Researcher: What surface does the binder cover on this target, a cysteine methyltransferase or possibly one domain of it?

The target sequence is MSAVDAEEYVERVLACVEQIPPGRVSTYGAIAAVIGGGPRQVGSVMAHHGGPVPWWRVVRADGSLPPSHDGRATAHYDDEGTPYNSNGRVQMREAFWDPAEPDD

The starting 85-residue minibinder is QELSDDEKYEILSRLLSIAEKVPPSKAAEMKAVARRIIKKLLKGVSPNLRKLFRYMGDEILDILDAKIEEDEEADAARRRRRRRR

Co-folded model of the target and the binder:
Amino acid sequence: MSAVDAEEYVERVLACVEQIPPGRVSTYGAIAAVIGGGPRQVGSVMAHHGGPVPWWRVVRADGSLPPSHDGRATAHYDDEGTPYNSNGRVQMREAFWDPAEPDD
Amino acid sequence: QELSDDEKYEILSRLLSIAEKVPPSKAAEMKAVARRIIKKLLKGVSPNLRKLFRYMGDEILDILDAKIEEDEEADAARRRRRRRR
Repeated sequence: MSAVDAEEYVERVLACVEQIPPGRVSTYGAIAAVIGGGPRQVGSVMAHHGGPVPWWRVVRADGSLPPSHDGRATAHYDDEGTPYNSNGRVQMREAFWDPAEPDD
Repeated sequence: QELSDDEKYEILSRLLSIAEKVPPSKAAEMKAVARRIIKKLLKGVSPNLRKLFRYMGDEILDILDAKIEEDEEADAARRRRRRRR
């Protein structure tokens, strides 16, 4: 992948993250299915470039965040009405938003 | 009796946790087992949850692929050090 393609990939991932509505979340795998690549590649983008976007809205499919982002996510969930359990895991069956089907 | 969507979700969540903890040397075996479990659990899942569960499966397998790569790199590095001694 060329350097120009890598920058475009990063921008596509971040733009997808910005479309996730408050109170909802998506997964690394769901974003990868729309943008291309794999969950690990999306995870790398989020770890290195995700600070300015609503990073708390991108979680593992079990509702957890990677350790590097596990700080203040629940404050954001409280503000946005995102359902999560006492362990801080997002309740994915209620909150999951599929970027391939954004109006669902 | 068929497992409910809740029961399937819990099994996939546990499988994700196991994948995170499995040693790299066992990751290929675990991937083969995980693939069979994921395929079985996706059968009969409610249509509105099928994509979420498919994405869970993809994440489990991606973790295991990363560990397989880690194991292969460690083996290659050990072979290089031994040949240079």

Modeller: It covers a patch of helices and loops, with the target's A61, M92 and F96 offering nonpolar surface and its R40, R60, R93, D98 and E101 supplying charge. The binder meets it with helices 1 and 3. All structures and outcomes here are model predictions, not experimental results.

Researcher: Each variant is built on the best design so far, the reference. Do the binder mutations Y9F, L52F and M56I together gain affinity?

Modeller: No, predicted affinity falls sharply. In the reference, Y9 hydrogen-bonds to the backbone of target D62, L52 rests on target M92 and F96, and M56 on target A61 and D62. The variant cannot be placed reliably, so the cause is unclear.

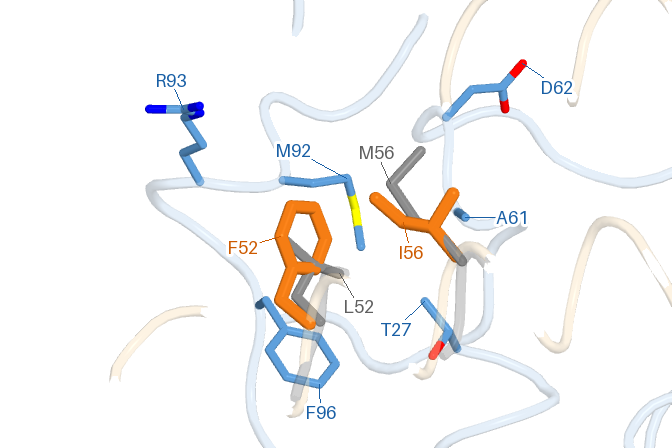
L52F and M56I near target A61, D62, M92 and F96, with old side chains gray, new ones orange and target residues blue. These views use one predicted model apiece and draw its polar contacts as dashes; the text goes by what most predictions agree on, which may be fewer bonds.

Researcher: Which binds more strongly, L52I or the reference?

Modeller: The reference is predicted to. Again no dependable pose emerges. Isoleucine branches closer to the backbone than leucine, and may fit poorly between helix 3 and target M92 and F96.

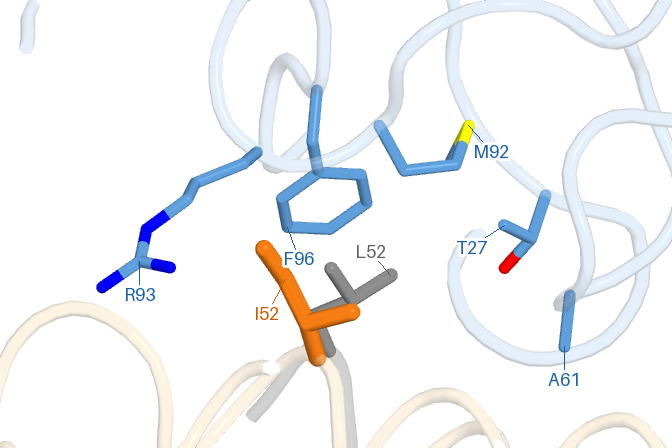
L52I beside target A61, M92 and F96.

Researcher: Is binding lost with L52F alone?

Modeller: No, a large gain is predicted, and this becomes the reference. F52 keeps target M92 and F96 and also reaches A61, so the ring probably fills this nonpolar site better. Binder E59 adds a hydrogen bond to the backbone of target Y28, while binder L49 leaves target R93.

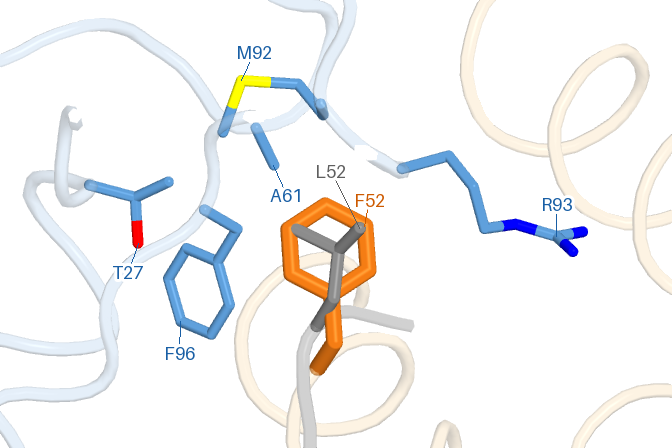
L52F among target A61, M92 and F96.

Researcher: Do D5F and M56F raise affinity?

Modeller: Yes, predicted affinity improves, and both are kept. On helix 1, D5 only grazes target R93, whereas F5 lies against it, as aromatic rings often do with arginine. On helix 3, F56 covers target A61 and D62 as methionine does. Either could be responsible.

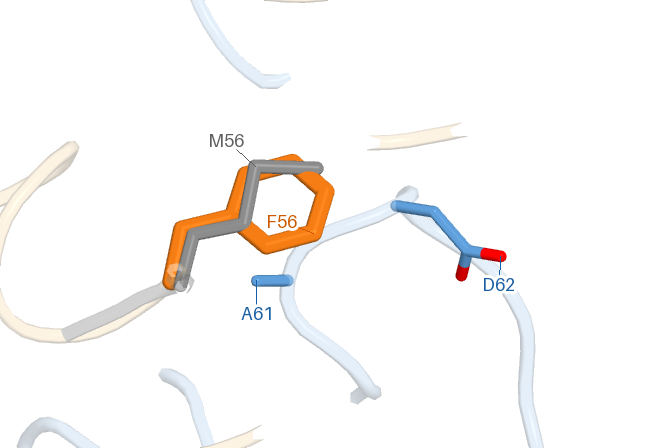
M56F beside target A61 and D62.

Researcher: How does S17N with R85Q rank against the reference?

Modeller: They look equivalent in the predictions, so the reference stays. Neither position, in helix 1 or at the binder's tail, holds a lasting target contact before or after.

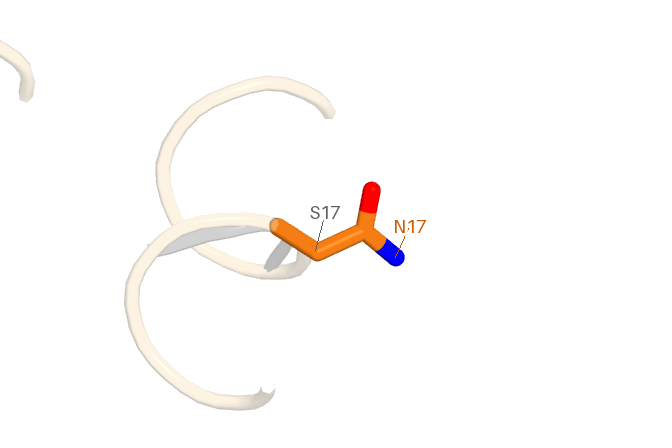
S17N, with no target residue near enough to draw.

Researcher: Is binding lost with K51R, A66G and R85Q?

Modeller: No, it is predicted to strengthen, and all three carry forward. On helix 3, K51 pairs with target E101, while R51 forms salt bridges with both D98 and E101, plausibly because its broad charged tip can span them. G66 largely gives up alanine's contact with target R40, and binder D62 gains a backbone hydrogen bond to that arginine. Q85 stays clear of the target. R51 is a reasonable explanation, but it isn't isolated.

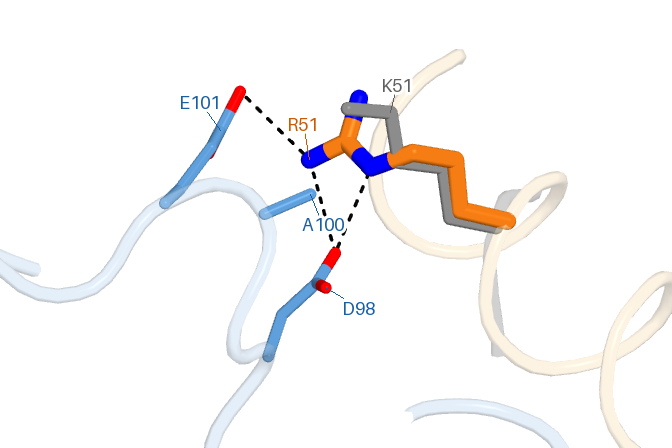
K51R near target D98, A100 and E101.

Researcher: Is F56H, E59L and E69W a gain-of-affinity combination?

Modeller: No, it greatly reduces predicted affinity, and the pose shifts. Binder E59 hydrogen-bonds to the backbone of target Y28, G29 and A61, which a leucine side chain cannot do, and L59 merely touches P39. W69 loses the salt bridge to target R40, and H56 trades target D62 for T27. The binder's E20 and R51 also part from target R60 and E101. Some new contacts form, apparently too weak to compensate.

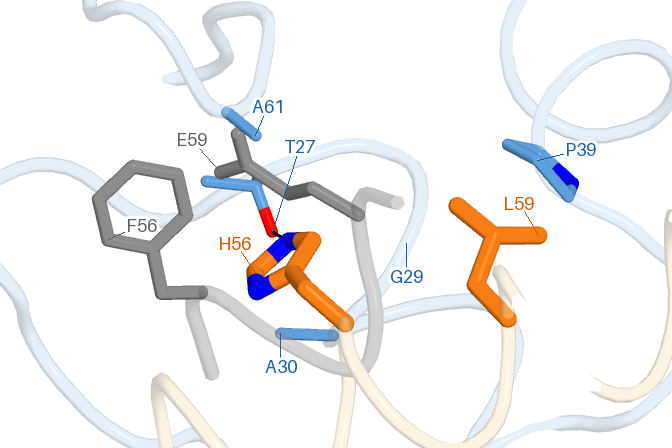
E59L and F56H near target T27, G29, P39 and A61, with the old binder laid onto the new pose.

Researcher: Which is stronger, the reference or F56K, E59Q and E69Q?

Modeller: The reference, by a wide predicted margin. The variant has no trustworthy pose. Glutamine keeps glutamate's shape without its charge, which may weaken the bonds to the target backbone and R40, while lysine puts a charge where a ring covers target A61. Their separate effects are unknown.

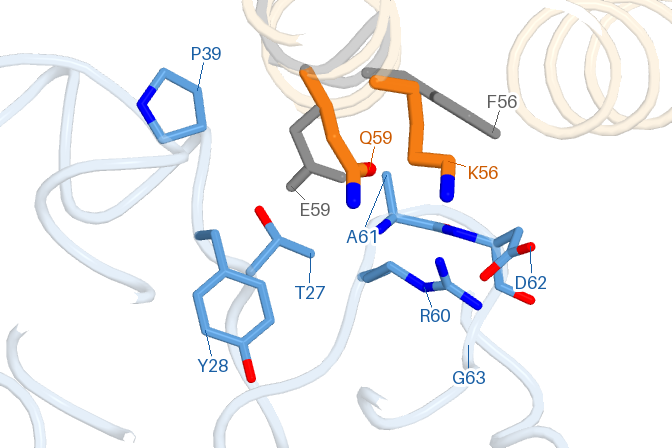
E59Q and F56K near target Y28, P39, R60 and A61, with the variant laid onto the earlier design's pose.

Researcher: Is binding lost with Y9F, L42M and L49D?

Modeller: No, the predictions show a gain, and this is the new reference. F9 gives up tyrosine's hydrogen bonds to the backbone of target A61 and D62 but still rests on D62 and M92, so the hydroxyl seems dispensable. Positions 42 and 49, in helices 2 and 3, have no stable target contact either way. The contacts don't explain the gain. With Y9F and L52F both tolerated, M56I looks suspect in the first variant, though the background differs.

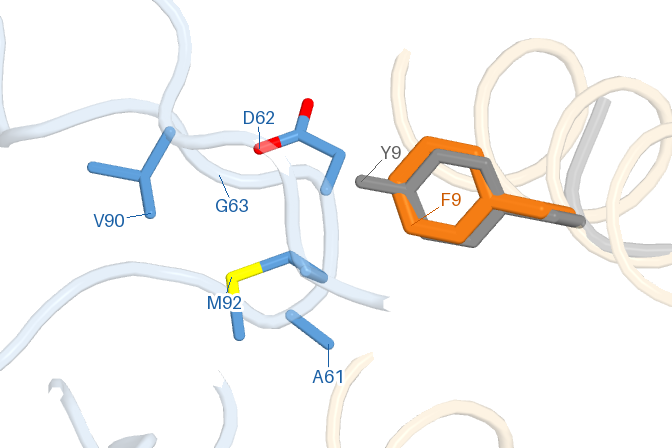
Y9F near target A61, D62 and M92.

Researcher: Do E7Q, I11V and R14K improve affinity?

Modeller: No, predicted affinity is essentially unchanged, and they aren't kept. These helix 1 positions don't engage the target with either set of side chains.

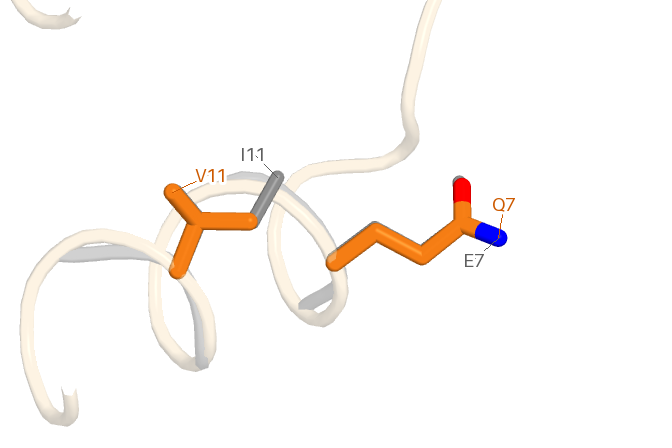
E7Q and I11V, with no target residue within drawing range.

Researcher: How does E20L with D71A and R84N rank?

Modeller: Level with the reference in the predictions, so nothing carries forward. On helix 1, L20 replaces the salt bridge to target R60 with packing against it, which may offset the loss. Positions 71 and 84 remain off the interface.

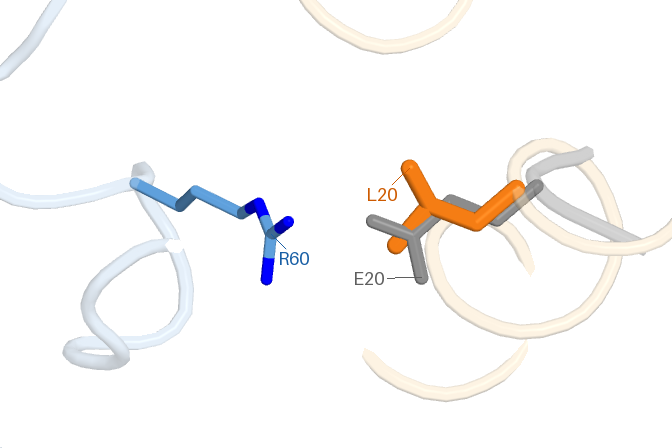
E20L beside target R60.

Researcher: Is binding lost with F52Y and D62F?

Modeller: Yes, predicted binding declines steeply. Binder D62, on helix 3, holds target R40 through a salt bridge and hydrogen bonds, but F62 only rests on G38 and P39. Binder E69 loses R40 too, and E59 loses its bond to target Y28. Y52 keeps target M92 and F96 and adds a hydrogen bond to the A61 backbone. Releasing R40 seems the likelier cause, though the tyrosine could contribute.

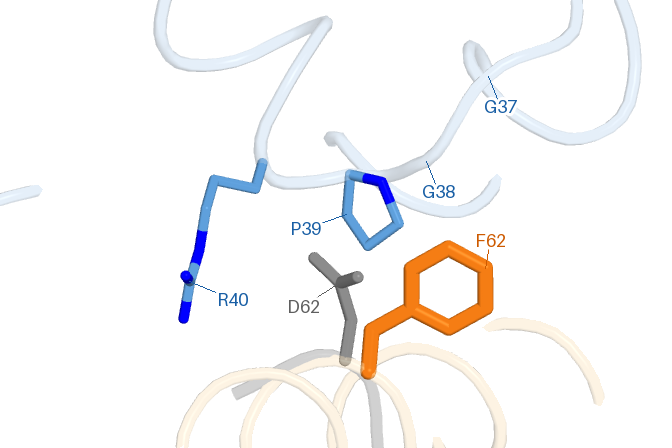
D62F near target G38, P39 and R40.

Researcher: Is L12M a gain-of-affinity mutation?

Modeller: No, predicted affinity stays about the same, as does the reference. Neither side chain at this helix 1 position keeps contact with the target.

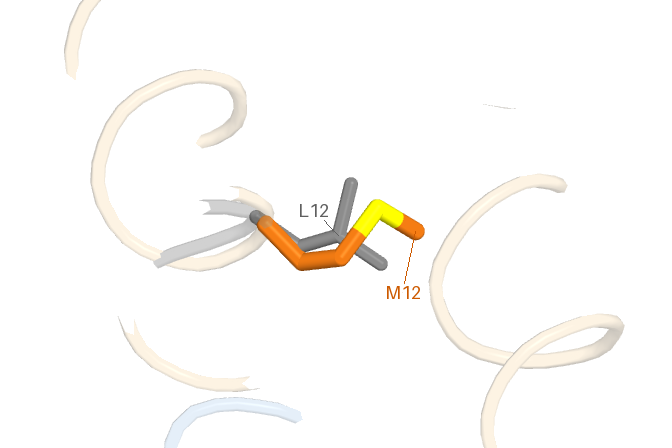
L12M, with no target residue close enough to show.

Researcher: Which binds better, F52A or the reference?

Modeller: The reference is predicted to be far stronger. A52 still touches target F96 but loses M92, probably leaving a gap. Together with the leucine and isoleucine results, this suggests the site needs both bulk and a suitable shape.

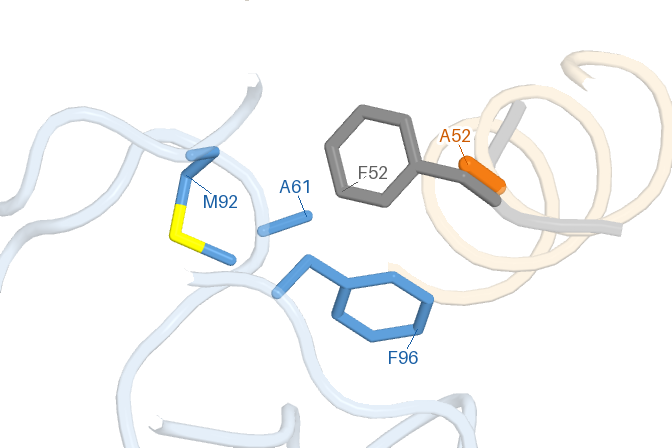
F52A near target A61, M92 and F96.

Researcher: Is binding lost with E7Q, R14K and R82A?

Modeller: No, it's predicted to be preserved, with no gain to carry forward. Positions 7 and 14 again lack steady target contacts, as does 82, near the end of helix 3.

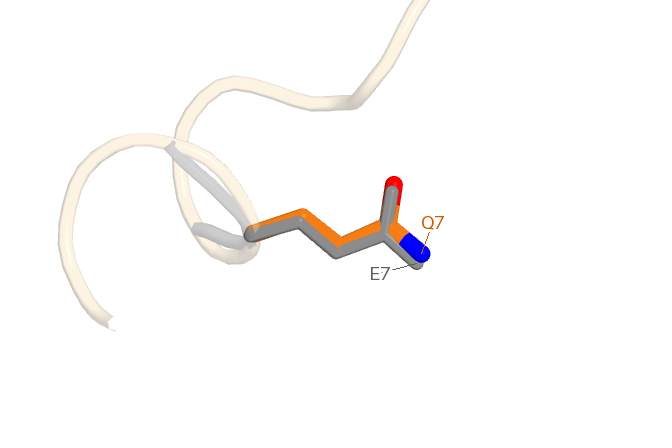
E7Q, with no target residue nearby to draw.

Researcher: Do E20L, K21N and N48E increase affinity?

Modeller: No, the predictions are about even, so the reference stands. L20 again packs against target R60 in place of the salt bridge, and positions 21 and 48 stay off the target. Binder E59 picks up a hydrogen bond to target T27, with no evident benefit.

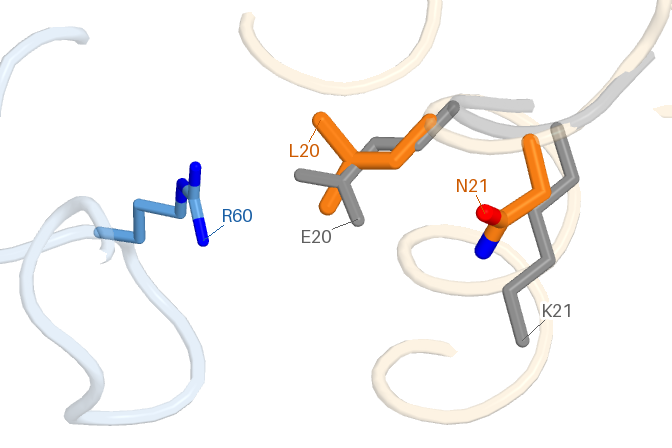
E20L and K21N, with target R60.

Researcher: Which design is best overall?

Modeller: The one carrying D5F, Y9F, L42M, L49D, K51R, L52F, M56F, A66G and R85Q. It is predicted to bind far more strongly than the start, with a confidently modelled interface.

Its sequence is QELSFDEKFEILSRLLSIAEKVPPSKAAEMKAVARRIIKKLMKGVSPNDRRFFRYFGDEILDILDGKIEEDEEADAARRRRRRRQ

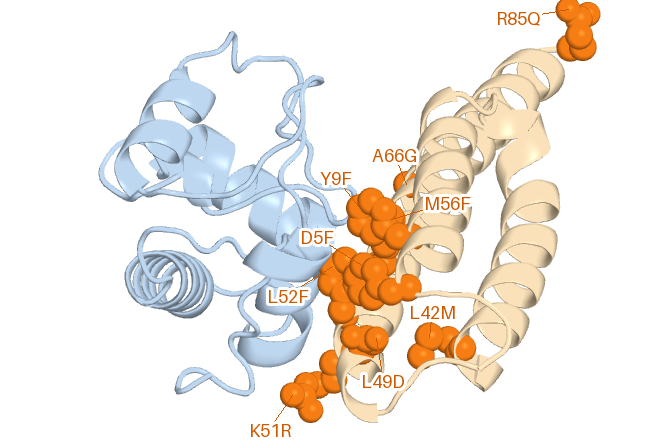
The final complex, target pale blue and binder pale orange, with side chains that differ from the start as orange spheres.

Researcher: What does this target want from a binder?

Modeller: The predictions favor an aromatic center flanked by matching charges. The clearest preference is phenylalanine at binder position 52, against target M92 and F96. Around it, F5 lies on target R93, F9 on M92, and F56 on A61 and D62, though none is shown to help alone. Y55, never varied, spans target G29, A30, A33 and F96 and hydrogen-bonds to D98.

They also favor keeping binder E59 against the target backbone at Y28, G29 and A61, binder D62 and E69 on target R40, and arginine at 51 facing target D98 and E101. Binder D6, also never varied, pairs with target R93, while position 20 accepts glutamate or leucine.

The predictions argue against alanine or isoleucine at 52, and against combinations that put histidine or lysine at 56 or remove the acids at 59, 62 or 69. Variants confined to positions off the interface make little predicted difference.